# Nanobody variants against Golgi phosphoprotein 3

The target, Golgi phosphoprotein 3 (GPP34) from Streptosporangiaceae: MHDNSTGRIRLHARLAGLGLAAAILGELMLTGRTTVGLAAGQIRLVVLDTTPPEDALVRTALGHIIAEPSHRFHTWLQFFARTALADVAARMTAEGLLRPPGGRLSRRQAPADVNVAAWPGGRVNLAIQRGERLNVQDSVLLGLLVATGGNRLVLWEQSPKYFADSIAALPAPLRELIAQTEAAVGDSIISRR

The starting nanobody, numbered sequentially along its chain: EVQLVESGGGLVQPGGSLRLSCAASGFTISTYTMAWFRQAPGKEREFVAESFWNGGIKYGASVVGRFTMSRDDSKNTVYLQMNSLRAEDTAVYYCAASNGVGVRERADYWGQGTLVTVSS

Predicted structure:
């Protein structure tokens, strides 16, 4: 009859991977390891501090950037997105936050379950409900969820004004991270045609 | 109205120290990248130091190890501590700000400058 569910799962996995890759890059920015620079009209990562982060996924990402510093931001985002979903899911399974893959439900759940477990849904949802401002880290994570469509899986309500206001309050480099993620999502949807 | 106002310049002997201040008004420096530049007579403007929005700091090669940039978000002010001053450090020192990718790529605001003279 149809295999549309397999195609939708693969698209969801790509979008979740983009969001998680962007979150890893955002963590590097928030912890002072990198920022963005503009050279010849292209957005690039700038390494500010090579001190290894404690988080292994973030540390590995920094190591790649240090080794090959000339790539465009878009290139790094796509590179990390290839493995981000699987790497995060494996860590969360080892920590007991996800069921191991292998069952019918586990296979169909992988991208949605990772989004629900990986993102700070509880505290973000309460802040939205109460009309409270998010801190910078949670505002970035909200912007990435919205950019990738993960908000529909994680957030209780869709509040476009709250989303826009939270993103607008961010430092410009973090708004650029969200914009580059939106562009990568758009490229993934178009190329699927 | 946005303003950046530098102060603390003056005459100092070689080997001496000065501390420059740059007080910002009309915006909050906490989410801005702030920088110091200098321009000696007849020369191009030179990058001195940059304090990024996320706490990262970079220095120009000619001043690394001698100058220290810092910021105090509660006073909306950045500082440049200049030690081991040399004659070639004589310049007008400018404070600059960017809310984007960095001051070296694009500055949104500039101060009027403060003169530092290093002379025997």
């Amino acid at each position: 009859m149809h295999d549309n569910s397999t195609g939708r799962i693969r698209l969801h996995a790509r979008l979740a991977g983009l969001g998680l890759a962007a979150a890893i890059l955002g963590e590097l920015m928030l912890t002072g390891r990198t920022t963005v620079g503009l050279a010849a009209g292209q957005i690039r990562l700038v390494v500010l501090d090579t001190t290894p982060p404690e988080d292994a996924l973030v540390r590995t990402a920094l190591g790649h950037i240090i080794a090959e510093p000339s790539h465009r931001f878009h290139t790094w985002l796509q590179f990390f997105a290839r493995t981000a979903l699987a790497d995060v899911a494996a860590r969360m399974t080892a920590e007991g936050l996800l069921r191991p893959p292998g069952g019918r439900l586990s296979r169909r759940q992988a991208p949605a379950d990772v989004n629900v477990a990986a993102w700070p849904g509880g505290r973000v949802n309460l802040a939205i409900q109460r009309g409270e401002r998010l801190n910078v880290q949670d505002s970035v994570l909200l912007g990435l969820l919205v950019a990738t469509g993960g908000n529909r899986l994680v957030l209780w309500e869709q509040s476009p004004k709250y989303f826009a206001d939270s993103i607008a309050a961010l430092p410009a480099p973090l708004r650029e991270l969200i914009a580059q993620t939106e562009a990568a999502v758009g490229d993934s949807i178009i190329s699927r045609r | 109205e946005v303003q950046l106002v530098e102060s603390g310049g003056g005459l100092v002997q070689p080997g001496g120290s000065l501390r420059l201040s740059c007080a910002a008004s009309g915006f909050t420096i906490s989410t801005y990248t702030m920088a110091w530049f200098r321009q000696a007579p007849g020369k191009e403007r030179e990058f001195v130091a940059e304090s990024f929005w996320n706490g990262g700091i970079k220095y120009g090669a000619s001043v690394v190890g001698r100058f220290t940039m810092s910021r105090d978000d509660s006073k909306n002010t950045v500082y440049l501590q200049m030690n081991s001053l040399r004659a070639e450090d004589t310049a007008v020192y400018y404070c600059a700000a960017s809310n984007g990718v960095g001051v070296r790529e694009r500055a949104d605001y500039w101060g009027q400058g403060t003169l530092v003279t290093v002379s025997s």

Every structure and binding effect described here is computed, not measured.

## CDR2 and its neighbours

Q: Would G56V, in the binder's CDR2, be expected to raise or lower binding to the target?

A: Raise it, most likely. Gly56 only grazes target Leu48, whereas valine rests against both Leu48 and Gly32. Binder Lys58 also gains a hydrogen bond to the Leu48 backbone. A small nonpolar side chain probably fills unused space here. This variant becomes the running best.

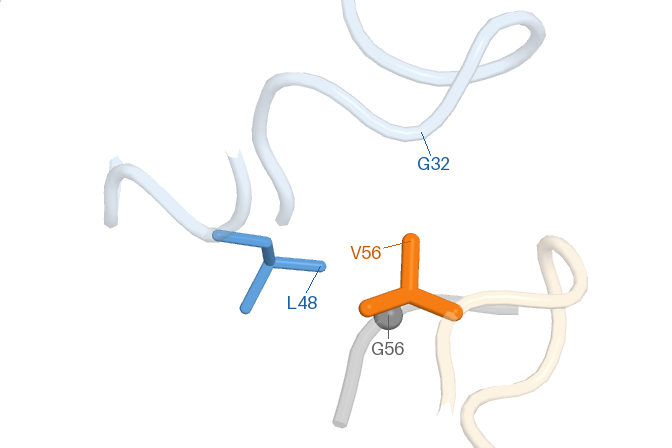
G56V near target Gly32 and Leu48, with the old side chain gray, the new one orange and target residues blue. Here and below, any dashes link polar atoms that lie close in one sampled model; the text follows the consensus of the predictions, so the two can differ.

Q: Does N54T make the modelled binder–target association less stable?

A: Yes, much less. Binder Asn54 hydrogen-bonds to the backbone of target Met29 and Thr34, and with threonine no reliable pose emerges. The shorter, branched side chain probably cannot reproduce those bonds. Asn54 stays.

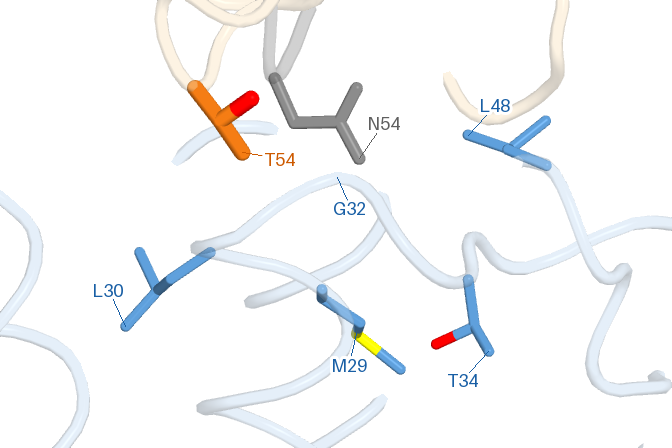
N54T near target Met29, Gly32 and Thr34.

Q: After V56P and E105D together, is the binder predicted to bind more or less avidly?

A: More avidly, it seems. Proline keeps valine's contacts with target Gly32 and Leu48, and binder Asn54 now lies against Gly32. In CDR3, neither residue at 105 holds a steady contact in this comparison. Proline may stiffen CDR2, but neither replacement can be credited alone. Both are carried forward.

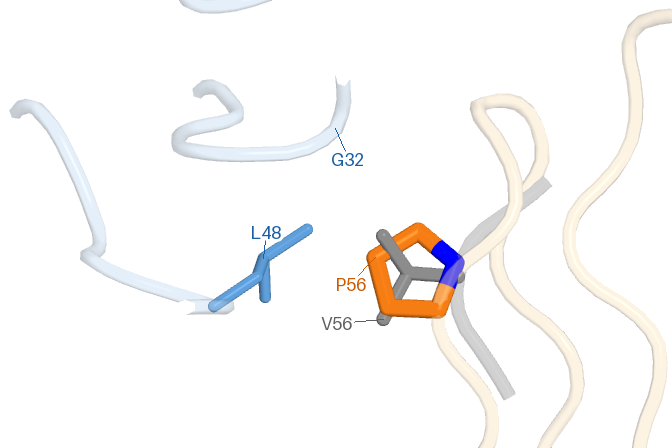
V56P beside target Gly32 and Leu48.

Q: Relative to the running best, would F52L be expected to raise or lower binding?

A: Lower it sharply. Binder Phe52 sits against target Leu48, and the leucine variant cannot be placed with confidence. Leucine is also hydrophobic, so the broad, flat ring may be what matters. Phe52 is kept.

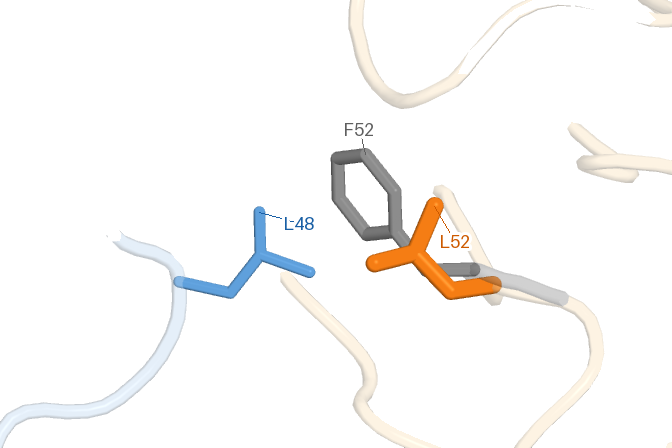
F52L beside target Leu48, with the variant laid onto the earlier design's pose.

Q: Does P56Q make the predicted association less stable?

A: Yes, by a wide margin. Binder Pro56 nestles against target Gly32 and Leu48, while glutamine yields no trustworthy pose. A long, flexible, polar side chain seems ill suited to a spot that accepts valine and proline. Pro56 remains.

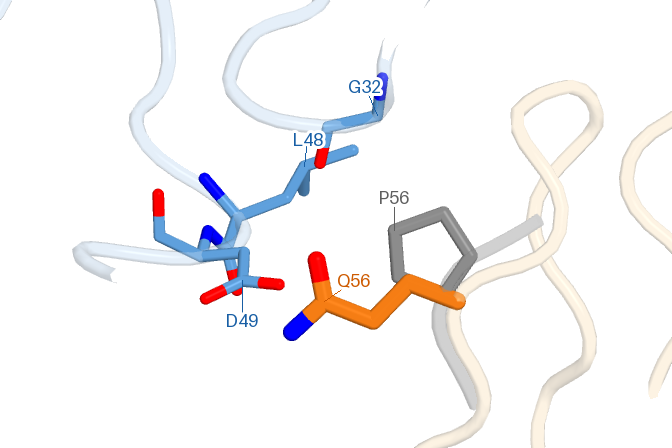
P56Q near target Gly32, Leu48 and Asp49, with the variant laid onto the earlier design's pose.

Q: With T31V in CDR1 and P56H in CDR2, does the modelled binder bind more or less avidly?

A: Less avidly, it seems. Binder Val31 touches target Pro171, as threonine did. His56 contacts target Leu48 and Asp49 and hydrogen-bonds to the Leu48 backbone, but leaves Gly32. Binder Lys58 loses its own bond to that backbone, so histidine may merely trade one bond for another. The two effects cannot be separated, and neither replacement is kept.

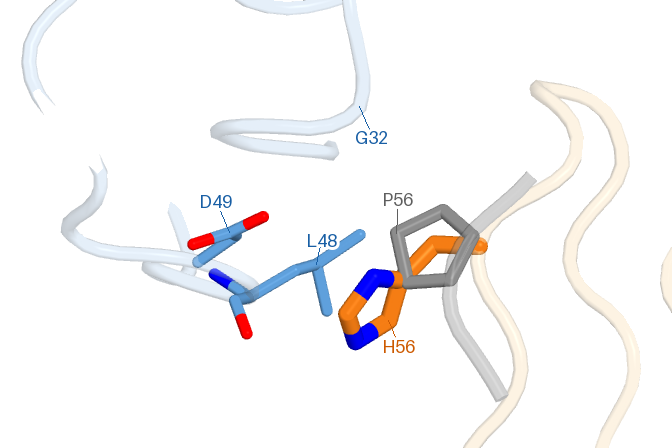
P56H near target Gly32, Leu48 and Asp49.

Q: Would N54Y be expected to raise or lower binding?

A: Lower it greatly, most likely. Binder Asn54 fits against target Gly32 while bonding to the Met29 and Thr34 backbone. Tyrosine gives no dependable pose, perhaps because its bulky ring cannot put a polar group where the amide sat. The running best stands.

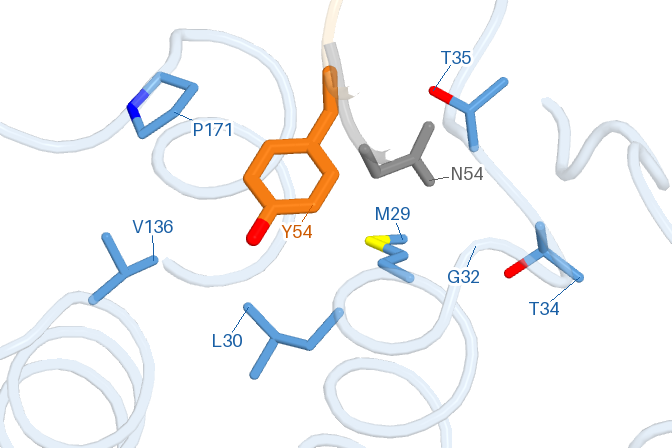
N54Y near target Met29, Gly32 and Thr34.

## Position 100 in CDR3

Q: Does G100A make the computed association less stable?

A: Yes, it becomes less stable. Binder Gly100 brushes target Thr35 and Pro173, and alanine makes no lasting contact, although binder Val101 picks up target Gly37. The methyl group may restrict the loop without reaching anything useful. Alanine is not adopted.

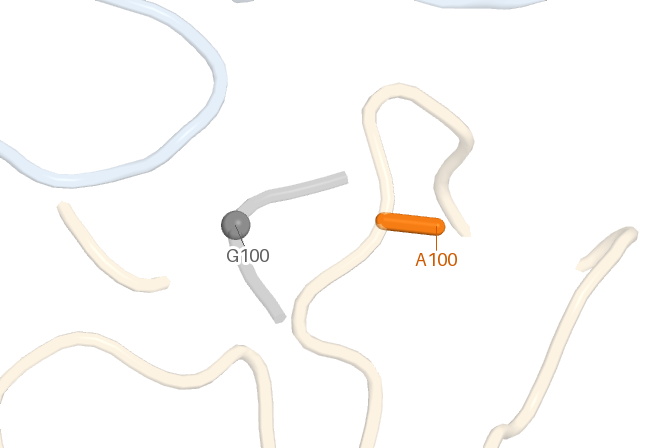
G100A, with the old binder laid onto the new pose and no target residue close enough to draw.

Q: After G100L, is the binder predicted to bind more or less avidly?

A: Far more avidly. Where glycine only skimmed the target, leucine packs against its strand residue Val36 and helix residues Ala172 and Glu176. Binder Val101 also gains target Val36 and Gly37. Leucine seems long enough to bridge strand and helix, burying surface that alanine cannot reach. This is the new running best.

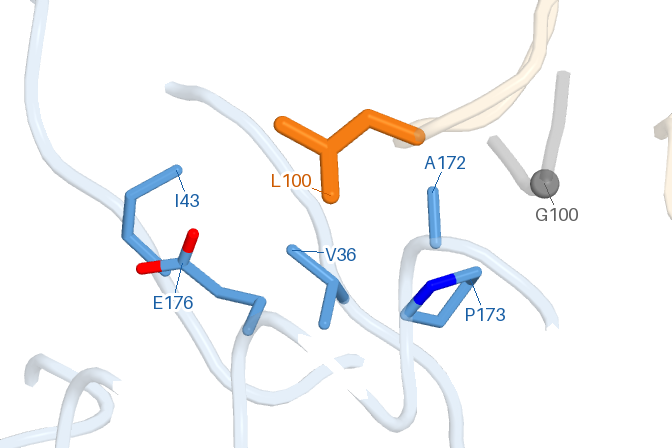
G100L among target Val36, Ile43, Ala172, Pro173 and Glu176.

## The CDR2 tryptophan and CDR1

Q: Relative to the running best, would W53Y be expected to raise or lower binding?

A: Lower it steeply. Binder Trp53 lies against target Met29, Pro171, Pro173 and Leu174 and hydrogen-bonds to Thr35. With tyrosine, the pose is uncertain. One ring probably cannot cover this nonpolar patch and supply the same bond as the larger indole. Trp53 stays.

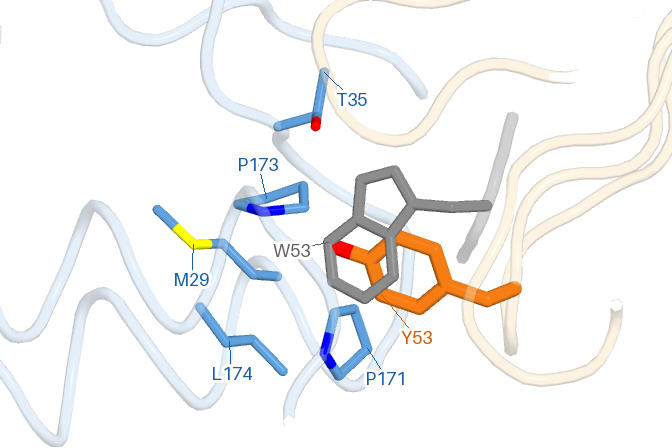
W53Y among target Met29, Thr35, Pro171, Pro173 and Leu174.

Q: Does T33N, in the binder's CDR1, make the modelled association less stable?

A: No, it becomes more stable. Neither threonine nor asparagine steadily touches the target, so the contacts do not explain the gain. Asn33 joins the running best.

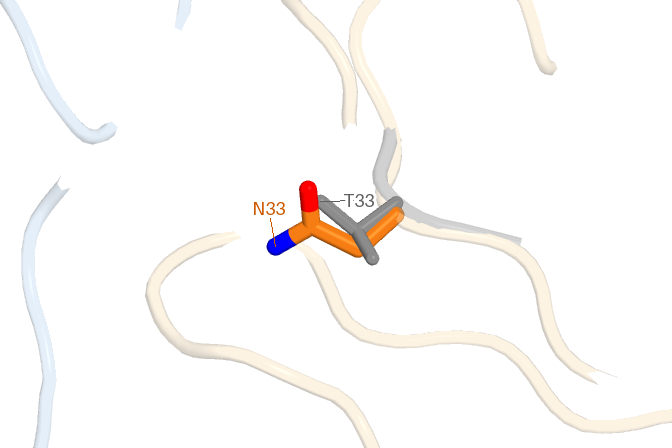
T33N, with no target residue close enough to draw.

## CDR2 and position 105 in CDR3

Q: After N54M and D105E together, is the binder expected to bind more or less avidly?

A: Less avidly, it seems. Binder Met54 touches target Leu30 but gives up asparagine's backbone bonds and Gly32 contact. Nearby, binder Trp53 loses its bond to target Thr35, Pro56 shifts from target Gly32 to Asp49, and Lys58 stops packing against target Leu48.

In the running best, binder Asp105 now touches target Leu38 and hydrogen-bonds to its backbone. Glutamate keeps the bond but packs against Gly37 instead. The disturbed CDR2 is the likelier cause, though this variant does not isolate it. Both replacements are dropped.

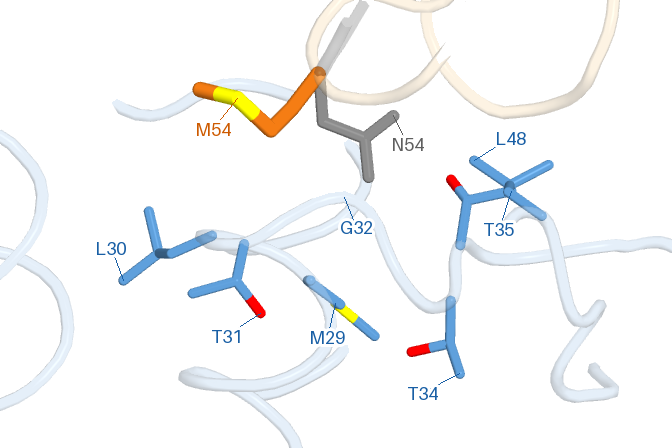
N54M near target Met29, Leu30, Gly32 and Thr34.

Q: Would F52Y with D105K be expected to raise or lower binding?

A: Lower it, most likely. Binder Tyr52 preserves the contacts that phenylalanine now makes with target Thr35 and Leu48. Lys105 hardly reaches target Leu38 and lacks aspartate's backbone bond. Lysine cannot accept a hydrogen bond as a carboxylate can, which may explain the decline, but tyrosine could contribute too. Neither is retained.

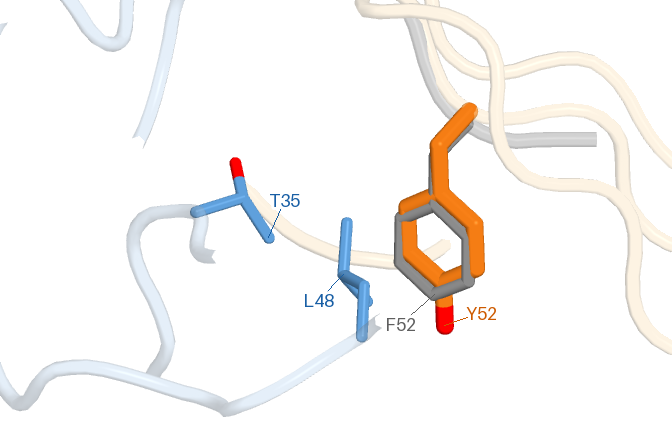
F52Y beside target Thr35 and Leu48.

Q: Does N54G make the predicted association less stable?

A: Yes, far less. Binder Gly54 forms a backbone-to-backbone hydrogen bond with target Gly32, but the bonds to Met29 and Thr34 vanish. Binder Trp53 loses its hold on target Met29 and Thr35, and Pro56 leaves Gly32. The asparagine side chain appears to position its neighbours as well as itself, and it stays.

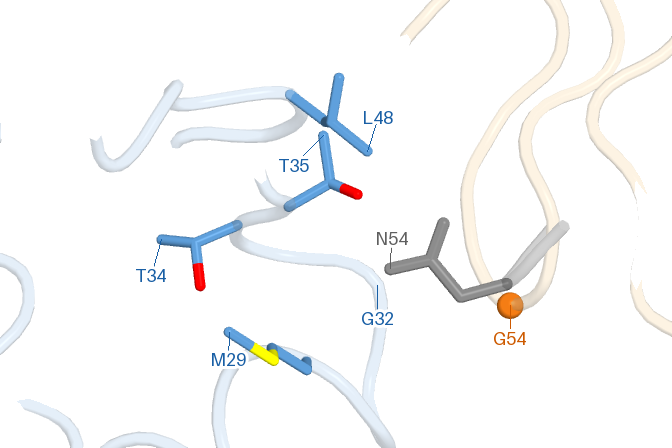
N54G near target Met29, Gly32, Thr34 and Thr35.

Q: With F52L made in the current running best, does the modelled binder bind more or less avidly?

A: Much less avidly. Binder Leu52 keeps target Leu48 but loses Thr35. Binder Lys58 no longer packs against Leu48, and Asp105 loses both its bond and its packing with target Leu38. The aromatic ring may help seat both loops. Phe52 remains.

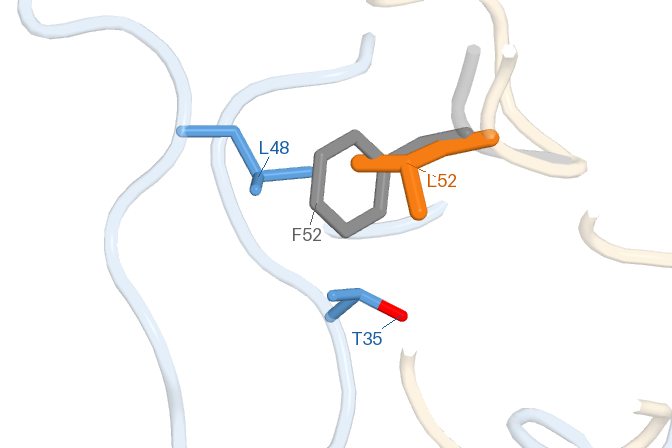
F52L near target Thr35 and Leu48.

Q: Relative to the running best, would D105L be expected to raise or lower binding?

A: Lower it severely. Binder Asp105 both touches target Leu38 and bonds to its backbone, while leucine produces no convincing pose. Though similar in shape, its side chain cannot hydrogen-bond, which suggests that this strand edge needs a polar partner. Asp105 is kept.

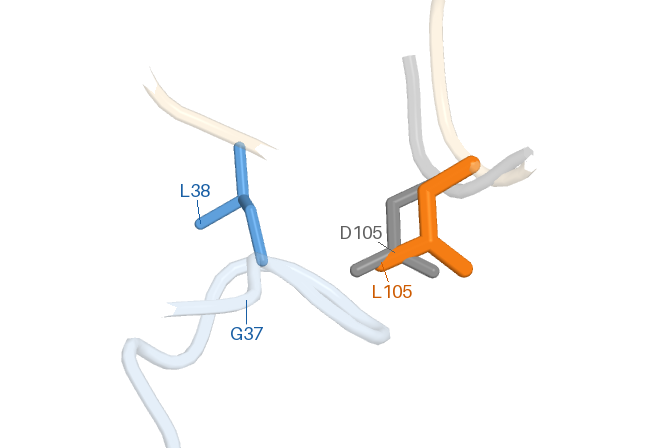
D105L beside target Gly37 and Leu38.

## What the target wants

The best design overall carries T33N, G56P, G100L and E105D. It has a confidently modelled interface and is predicted to bind far better than the starting nanobody.

Its sequence: EVQLVESGGGLVQPGGSLRLSCAASGFTISTYNMAWFRQAPGKEREFVAESFWNGPIKYGASVVGRFTMSRDDSKNTVYLQMNSLRAEDTAVYYCAASNLVGVRDRADYWGQGTLVTVSS

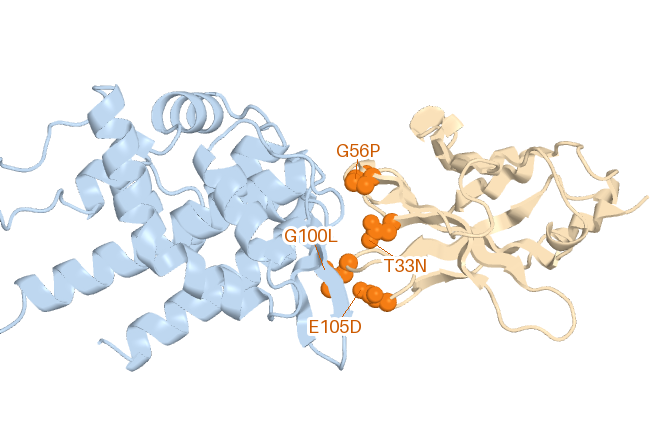
The whole final complex, with the target pale blue, the binder pale orange and side chains that differ from the start as orange spheres.

In the binder's CDR2, the predictions favor phenylalanine at 52 against target Thr35 and Leu48, tryptophan at 53 on the patch formed by target Met29, Pro171, Pro173 and Leu174, and asparagine at 54 bonding to the target's Met29 and Thr34 backbone. Position 56 prefers a compact nonpolar residue, proline or valine, next to Lys58 and its bond to the target Leu48 backbone.

In CDR3, they favor leucine at 100, reaching target Val36, Ala172 and Glu176, with Val101 along the target strand. Position 105 suits a hydrogen-bond acceptor such as aspartate facing the target Leu38 backbone. In CDR1, Thr31 rests on target Pro171, and asparagine is favored at 33 for no evident reason.

The predictions argue against leucine at 52 or 105, tyrosine at 53, replacing Asn54, glutamine at 56 and alanine at 100. Histidine at 56 and lysine at 105 also look unpromising, though each is seen only alongside another replacement.